# Mutations in a minibinder against Tn3 resolvase

A phenylalanine projects from a helix of transposon Tn3 resolvase, where hydrophobic side chains from both ends of a 66-residue minibinder gather around it. It belongs to a largely nonpolar surface with charged edges. All structures and binding outcomes described here are computed, and none is measured in the laboratory.

Target sequence: MNYSYERVSTIKQDEKRQEMALEHIKINKRYIDKVTGKSADRPKLNKLKLEAKKTDNVYCESISRLGRNVDDLRSLCEFFKEKGVVVHFIKEGFNTNGDTYKFLLTILGAVAEMEREITAQRL

Starting binder sequence: QFSLAEIRAGIAEDRRNLLAGEEGGEDDEDDAQDPMFQSLPLSTRVAIKAFQKFQRINRALQRAAQ

Here is the predicted structure of the unmutated complex.
């Protein structure tokens, strides 16, 4: 099964942008969470996490459309990888199989560490 | 392929550029107009820009080696 997942703004142009980015990929089922102000809930992502199984694929237009922050991105990618689900990011041109994903994890870790260092130096 | 020192230097550069409002390349222009990217915390935006930059460099080096 090929799924797509997108966090989109309420702007109609944003939804069209996502459709065009994935138009060349055969998608069996689409999951879209609309960001509506204060809600932290992602009901479609939660459904996707339950439905997707080993050997399935999840397609996102970009890293920014899957996660809300560094920790969220890491947790989601690890969740799908443990399930045997491959996540693909079209804009960045990679997926969670292979060395490119390990490099992303290294970048995320380095950024988190440097943010702690900056905060510790603040007076 | 990249040392930790090189990675940290690139992250620091991207952080400075984002804070200064300086951006270059096609990915930077696209992200500037993407409301979901702009809504992300600074650390997350820095991580994405750093990853994109290093990946472009790596792909360019691979093409040059062929």
């Amino acid at each position: 099964m090929n799924y797509s997942y997108e966090r989109v703004s309420t702007i109609k142009q944003d939804e069209k942008r996502q459709e065009m980015a994935l138009e060349h990929i055969k998608i069996n089922k689409r999951y879209i969470d609309k960001v509506t102000g204060k809600s932290a809930d992602r009901p479609k992502l939660n459904k996707l996490k339950l439905e997707a199984k080993k050997t399935d694929n999840v397609y996102c237009e970009s890293i920014s459309r899957l996660g809300r922050n560094v920790d969220d991105l890491r947790s989601l990618c690890e969740f799908f990888k443990e399930k045997g689900v491959v996540v693909h990011f079209i804009k960045e041109g990679f997926n969670t199989n292979g060395d490119t994903y390990k490099f992303l994890l290294t970048i995320l870790g380095a950024v988190a560490e440097m943010e702690r260092e900056i905060t510790a130096q603040r007076l | 392929q990249f040392s930790l020192a090189e990675i940290r230097a690139g992250i620091a550069e991207d952080r400075r550029n984002l804070l200064a409002g300086e951006e270059g390349g096609e990915d930077d222009e696209d992200d500037a107009q993407d409301p979901m990217f702009q809504s992300l915390p600074l650390s997350t935006r820095v991580a994405i820009k750093a990853f994109q930059k290093f990946q472009r460099i790596n792909r360019a080096l691979q093409r040059a080696a062929q």

This residue, target Phe103, meets binder Phe2, Ile7, Phe51 and Phe54. Binder helices 1 and 4 cover the nonpolar surface, while an acidic stretch in and after helix 2 pairs with target Arg17, Arg65 and Lys91. Each trial mutates the best design so far, called the parent, and is compared with it.

## Trial 1: P41Q/S43H

The predicted affinity of P41Q/S43H shows a steep decline from the parent. In the parent, loop residue Pro41 grazes target Arg68 and Asn69, and Ser43 in helix 4 rests against target Glu115. The variant cannot be placed confidently, so its contacts are unknown. Losing proline's rigidity or crowding the start of the helix with histidine could each be responsible.

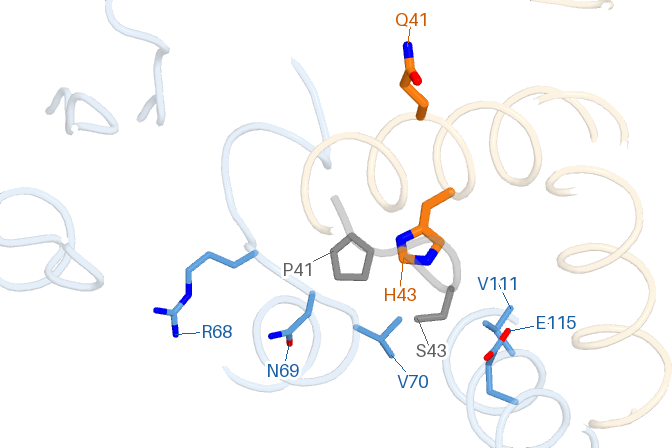
P41Q/S43H is laid onto the parent's pose near target Arg68, Asn69 and Glu115, with old side chains gray, new ones orange and target residues blue. These views use one predicted model apiece and draw its polar contacts as dashes; only those that persist from model to model count as bonds in the text.

## Trial 2: R15M

Per the model, R15M probably impairs recognition of the target severely. Arg15 in binder helix 1 forms a salt bridge with target Glu115 and lies against target Ile118. Methionine offers a long nonpolar chain without the charge, and no reliable pose emerges. This suggests that the positive charge helps to position the helix.

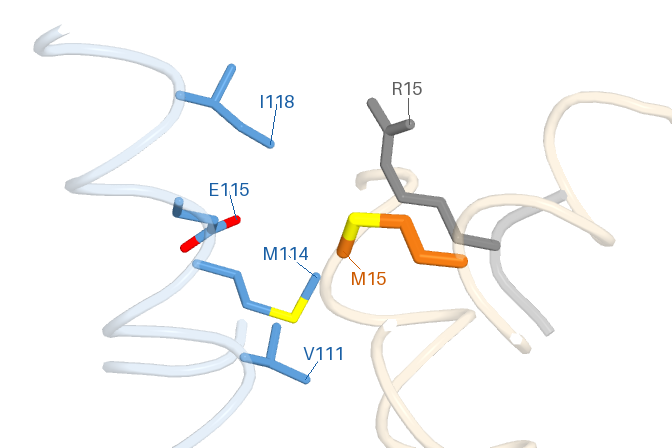
R15M is shown with target Val111, Met114, Glu115 and Ile118.

## Trial 3: T44F

T44F is predicted to leave complex formation essentially unaffected. Thr44 in binder helix 4 touches target Asn69 and hydrogen-bonds to the backbone of Val70. Phenylalanine gives up that bond but spreads across target Ile63, Gly67, Arg68, Asn69, Val70 and Leu73. The wider packing may only offset the missing bond and contacts lost elsewhere, such as that of binder Phe37 with target Ser64. The parent is retained.

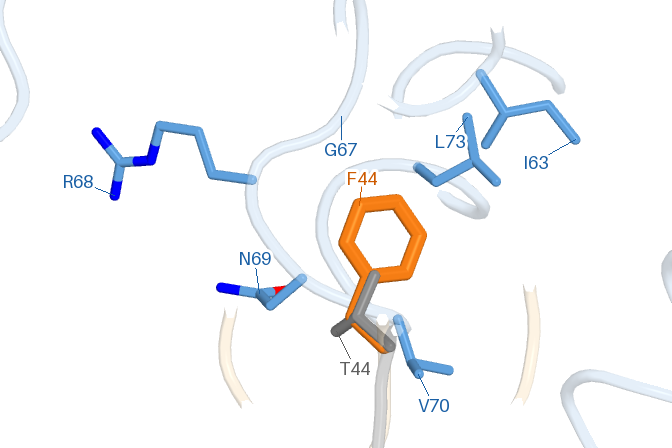
T44F is shown with target Ile63, Gly67 through Val70, and Leu73.

## Trial 4: G10A

Computed binding after G10A is far worse than that of the parent. Neither glycine nor alanine at this helix 1 position has a lasting contact with the target, although binder Phe54 loses its contact with target Ile107. The contacts do not explain so large an effect. One possibility is that the added methyl group disturbs packing between the binder's own helices.

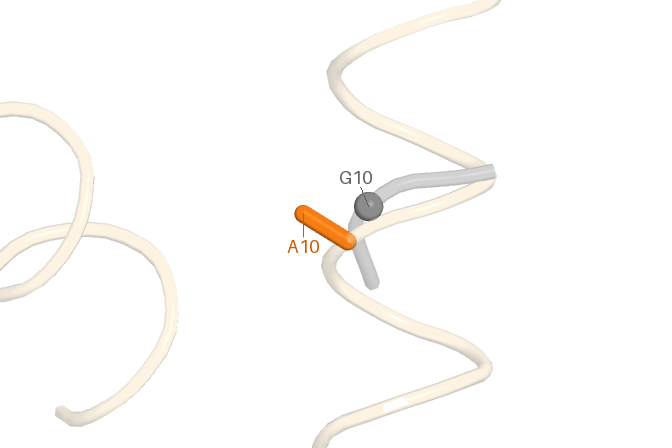
G10A is shown with no target residue near enough to draw.

## Trial 5: Q52R

By the model's reckoning, the Q52R variant is a stronger binder than the parent. Gln52 in helix 4 hydrogen-bonds to target Glu92, whereas arginine forms a salt bridge with it and also lies along target Lys91. The new charge pair plausibly outweighs both repulsion from that lysine and the loss of its salt bridge to binder Asp31. Binder Arg59 also gains a hydrogen bond to the backbone of target Gly93. Q52R is carried forward.

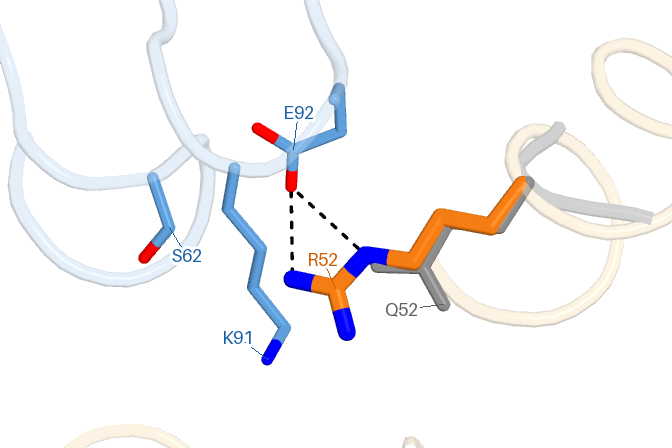
Q52R is shown with target Ser62, Lys91 and Glu92.

## Trial 6: R8K/A47L

The predicted affinity of R8K/A47L is compromised. Arg8 in binder helix 1 contacts target Met114 and pairs with Glu117, while the shorter lysine merely brushes target Glu113. In helix 4, Leu47 extends alanine's contact with target Val111 to Val70, Ile107 and Leu108. The lost salt bridge may be costly, or leucine may crowd the interface, and the trial cannot separate the two.

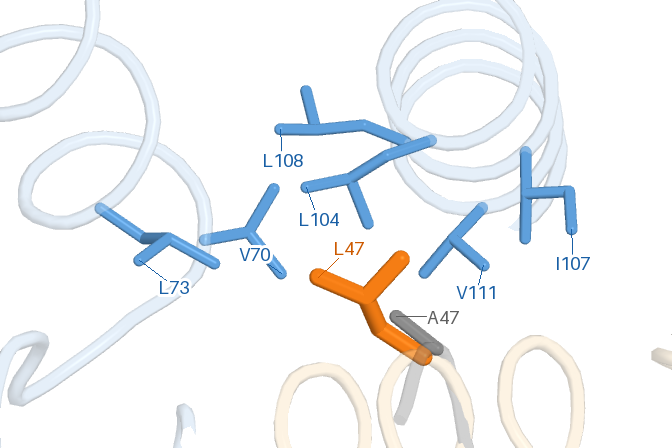
A47L is shown with target Val70, Ile107, Leu108 and Val111.

## Trial 7: T44F

The predicted affinity of T44F shows no real departure from the parent, which now carries Arg52. The ring again trades threonine's hydrogen bond for broader packing, here against target Gly67 through Val70 and Leu73, and binder Arg8 again loses contact with target Met114. The exchange appears roughly even, and the parent keeps Thr44.

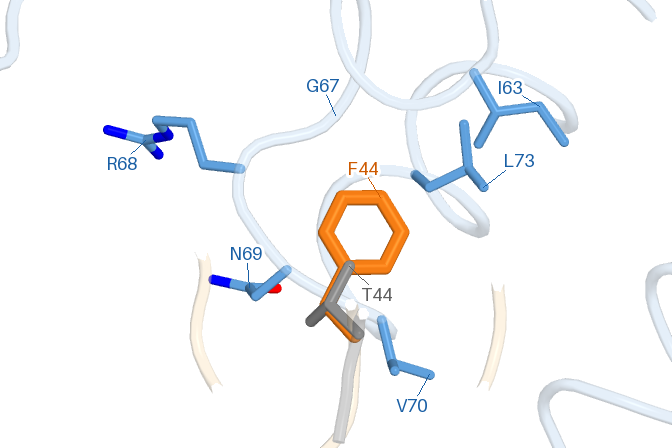
T44F is shown beside target Gly67 through Val70, with Ile63 and Leu73.

## Trial 8: D14A/T44F

Per the model, D14A/T44F probably enhances recognition of the target. Binder Phe44 covers the same patch as before, including target Ile63, while binder position 14 in helix 1 makes no persistent target contact as either residue. Because T44F alone is neutral on this parent, the comparison points to D14A, at least alongside Phe44. Direct contacts do not explain its effect, but alanine may stabilize the helix or ease repulsion within the binder. Both mutations are carried forward.

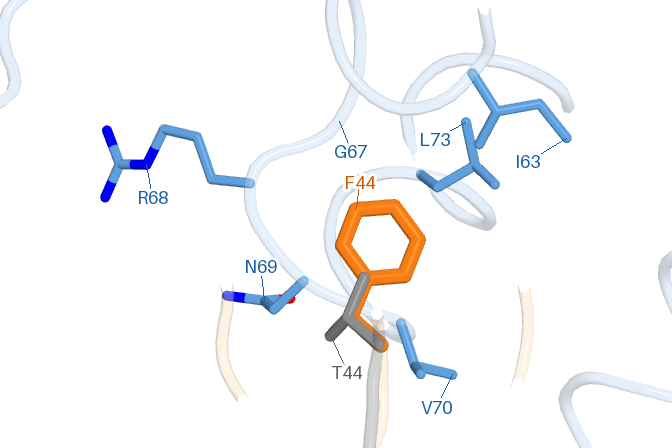
T44F is shown among target Ile63, Arg68, Asn69, Val70 and Leu73.

## Trial 9: F51M

F51M is expected to disfavor complex formation. Phe51 in binder helix 4 occupies a pocket lined by target Ile63, Glu92, Phe94, Thr100, Phe103, Leu104 and Ile107. Methionine keeps part of this packing but no longer reaches Ile63, Glu92 or Thr100. A flexible chain seems to fill the pocket less well than a flat ring, and new hydrogen bonds from binder Arg52 and Gln55 do not appear to compensate.

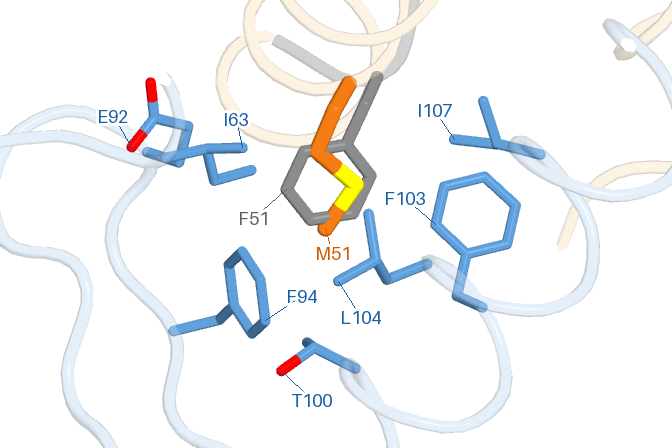
F51M is shown with target Ile63, Phe94, Phe103, Leu104 and Ile107.

## Trial 10: L19E/F51L

Modelled binding after L19E/F51L is worse than that of the parent. Binder position 19 in helix 1 has no stable target contact before or after. Leu51 touches target Glu92, Phe94 and Phe103 but loses Ile63, Thr100, Leu104 and Ile107. An underfilled pocket is a plausible cause, although the added charge may also contribute.

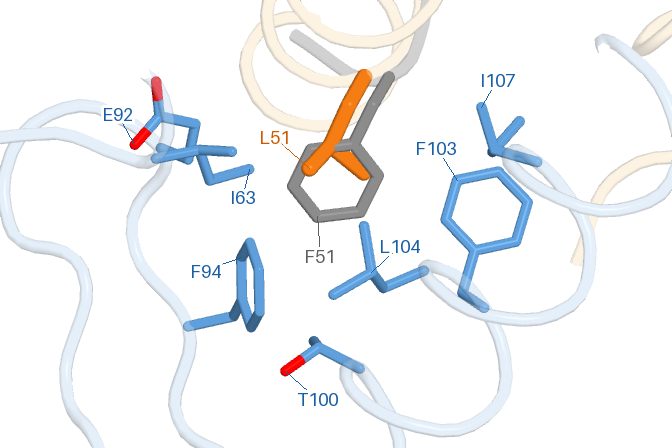
F51L is shown with target Glu92, Phe94, Phe103 and their neighbors.

## Trial 11: L4E/F51L

By the model's reckoning, the L4E/F51L variant is a weaker binder than the parent. Neither residue at position 4 of helix 1 engages the target consistently. Leu51 keeps target Phe94, Phe103, Leu104 and Ile107 but loses Ile63, Glu92 and Thr100. Suspicion falls on the mutation shared with the preceding trial, though neither trial isolates it.

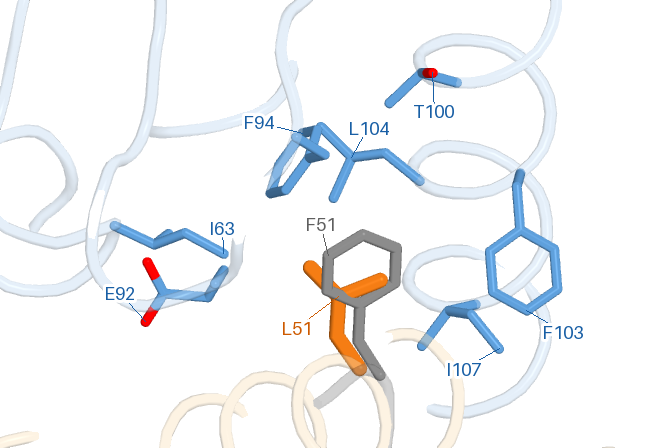
F51L is shown with target Phe94, Phe103, Leu104 and Ile107.

## Trial 12: G25D

The predicted affinity of G25D is essentially unaltered. This binder loop position forms no lasting target contact as glycine or aspartate, and the rest of the interface is unchanged. The loop apparently tolerates a charged side chain without profiting from it, and the mutation is not kept.

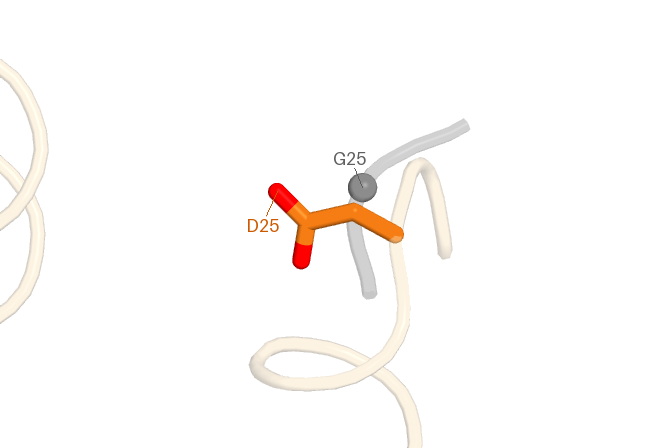
G25D is shown with no target residue within drawing distance.

## Trial 13: G10A/F51L

For G10A/F51L, computed affinity declines sharply from the parent. Binder Ala10 again makes no sustained target contact, and Leu51 retains only target Phe94, Leu104 and Ile107. The drop exceeds those of the earlier Leu51 variants, consistent with the harm predicted for G10A alone.

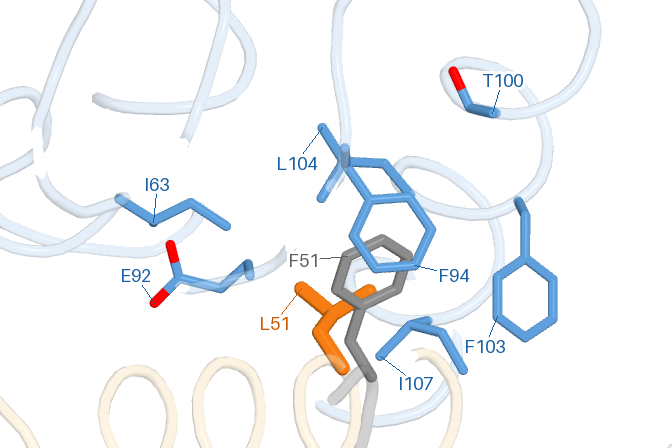
F51L is shown amid target Ile63, Phe94, Phe103, Leu104 and Ile107.

## Trial 14: R8L/F44Y

Per the model, R8L/F44Y probably impairs recognition of the target. Binder Leu8 still contacts target Met114 but cannot pair with Glu117. Tyr44 preserves the phenylalanine's packing and adds hydrogen bonds to the backbone of target Ile63 and Gly67. As in trial 6, a decline accompanies loss of the Arg8 salt bridge, but the cost of burying a hydroxyl group cannot be excluded.

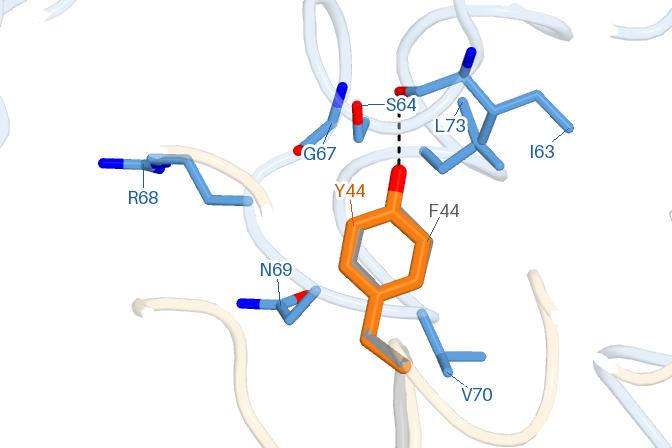
F44Y is shown with target Ile63, Ser64, Gly67 through Val70, and Leu73.

## Trial 15: A50V/F51L

In the prediction, A50V/F51L likely disfavors complex formation. In binder helix 4, Val50 reaches target Ile107, which alanine does not, while Leu51 loses target Ile63, Glu92 and Thr100. Extra nonpolar contact beside the pocket does not seem to replace contact within it.

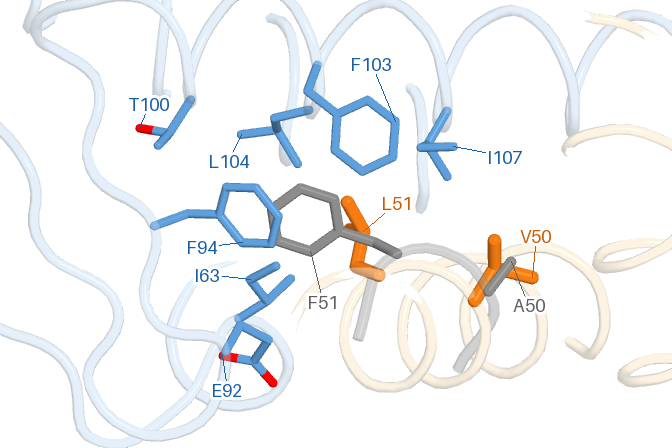
A50V/F51L is shown with target Phe94, Phe103, Leu104 and Ile107.

## Trial 16: F51L/R59Q

Predicted binding after F51L/R59Q is worse than that of the parent. Binder Leu51 holds only target Phe94, Leu104 and Ile107. Farther along helix 4, Arg59 has just a glancing contact with target Glu92 in this parent, and glutamine makes none that persists. The result resembles most other Leu51 variants, so R59Q may matter little.

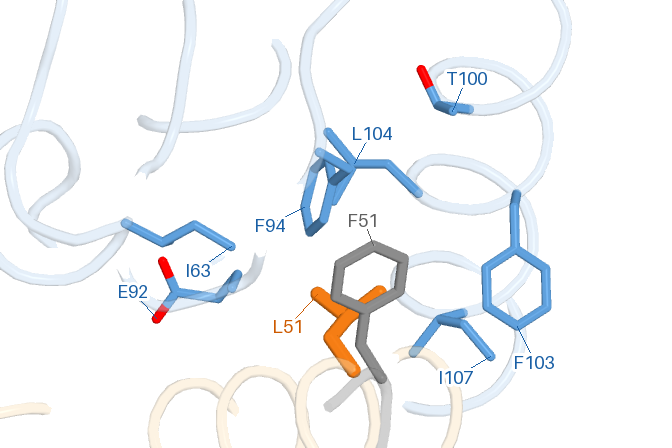
F51L is shown with target Glu92, Phe94, Leu104 and Ile107.

## Trial 17: F54W/Q55Y

By the model's reckoning, the F54W/Q55Y variant is a much weaker binder than the parent. In helix 4, Phe54 contacts target Phe103 and Ile107, whereas tryptophan keeps only Phe103. Tyr55 settles against target Glu92, Gly93, Phe94 and Thr100, which glutamine only skims, and hydrogen-bonds to the Gly93 backbone. Despite these added contacts, the larger rings may hinder seating of the helix, and neither mutation can be blamed individually.

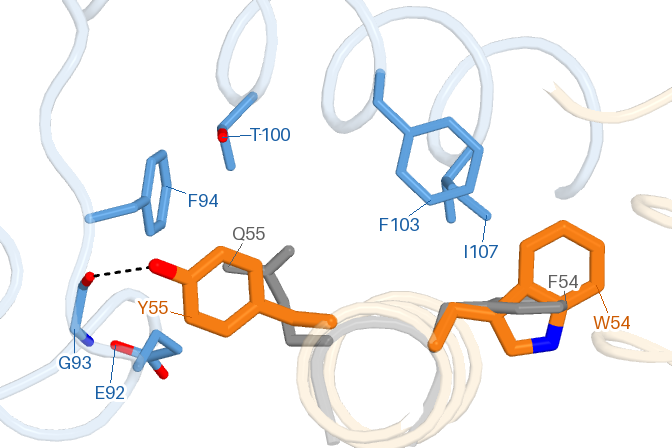
F54W/Q55Y is shown with target Glu92, Gly93, Phe94, Thr100, Phe103 and Ile107.

## Trial 18: F51L

The predicted affinity of F51L alone is compromised. Leucine contacts target Glu92, Phe94 and Phe103 but gives up Ile63, Thr100, Leu104 and Ile107. This mutation is therefore sufficient for a decline like those in trials 10, 11, 15 and 16. Every leucine or methionine variant at binder position 51 loses target Ile63 and Thr100, suggesting that neither side chain spans the pocket as the ring does.

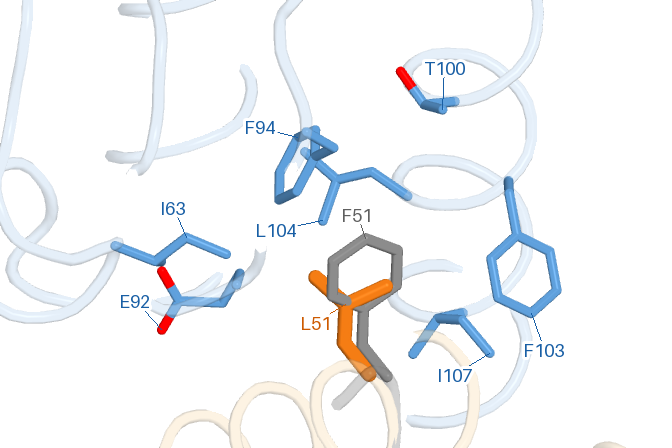
F51L is shown with target Ile63, Glu92, Phe94, Thr100 and Phe103.

## The design carrying D14A/T44F/Q52R

The best design overall comes from trial 8. It carries D14A/T44F/Q52R, has a confidently modelled interface, and is predicted to bind far better than the starting design.

Final binder sequence: QFSLAEIRAGIAEARRNLLAGEEGGEDDEDDAQDPMFQSLPLSFRVAIKAFRKFQRINRALQRAAQ

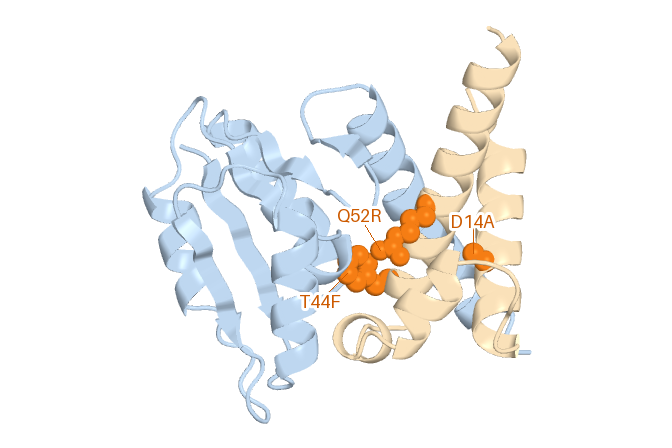
The whole complex is shown with the target pale blue, the binder pale orange and the side chains of D14A/T44F/Q52R as orange spheres.

## What the target wants from a binder

The predictions favor a hydrophobic center built on binder Phe51, whose ring reaches from target Ile63 to Thr100 and Phe103. Binder Phe2, Ile7 and Phe54 also surround target Phe103, while binder Ile11, Ala47 and Ile48 extend the nonpolar face. Position 44 accepts either a hydrogen-bonding threonine or a broadly packing phenylalanine.

At the edges, the predictions favor arginine near the target's glutamates. The case is clearest for binder Arg52 with target Glu92. Arg15 is preferred over methionine, although its starting salt bridge to target Glu115 is absent from the final model, where it contacts Ile118. Support for Arg8 opposite target Glu117 comes only from paired mutations. Away from the contacts, helix 1 is best served by glycine at position 10 and, alongside Phe44, alanine at position 14.

The predictions argue against leucine or methionine at position 51, alanine at position 10, and the pairs P41Q/S43H and F54W/Q55Y. Added contacts alone are a poor guide, since several variants gain packing or hydrogen bonds and are still expected to bind more weakly.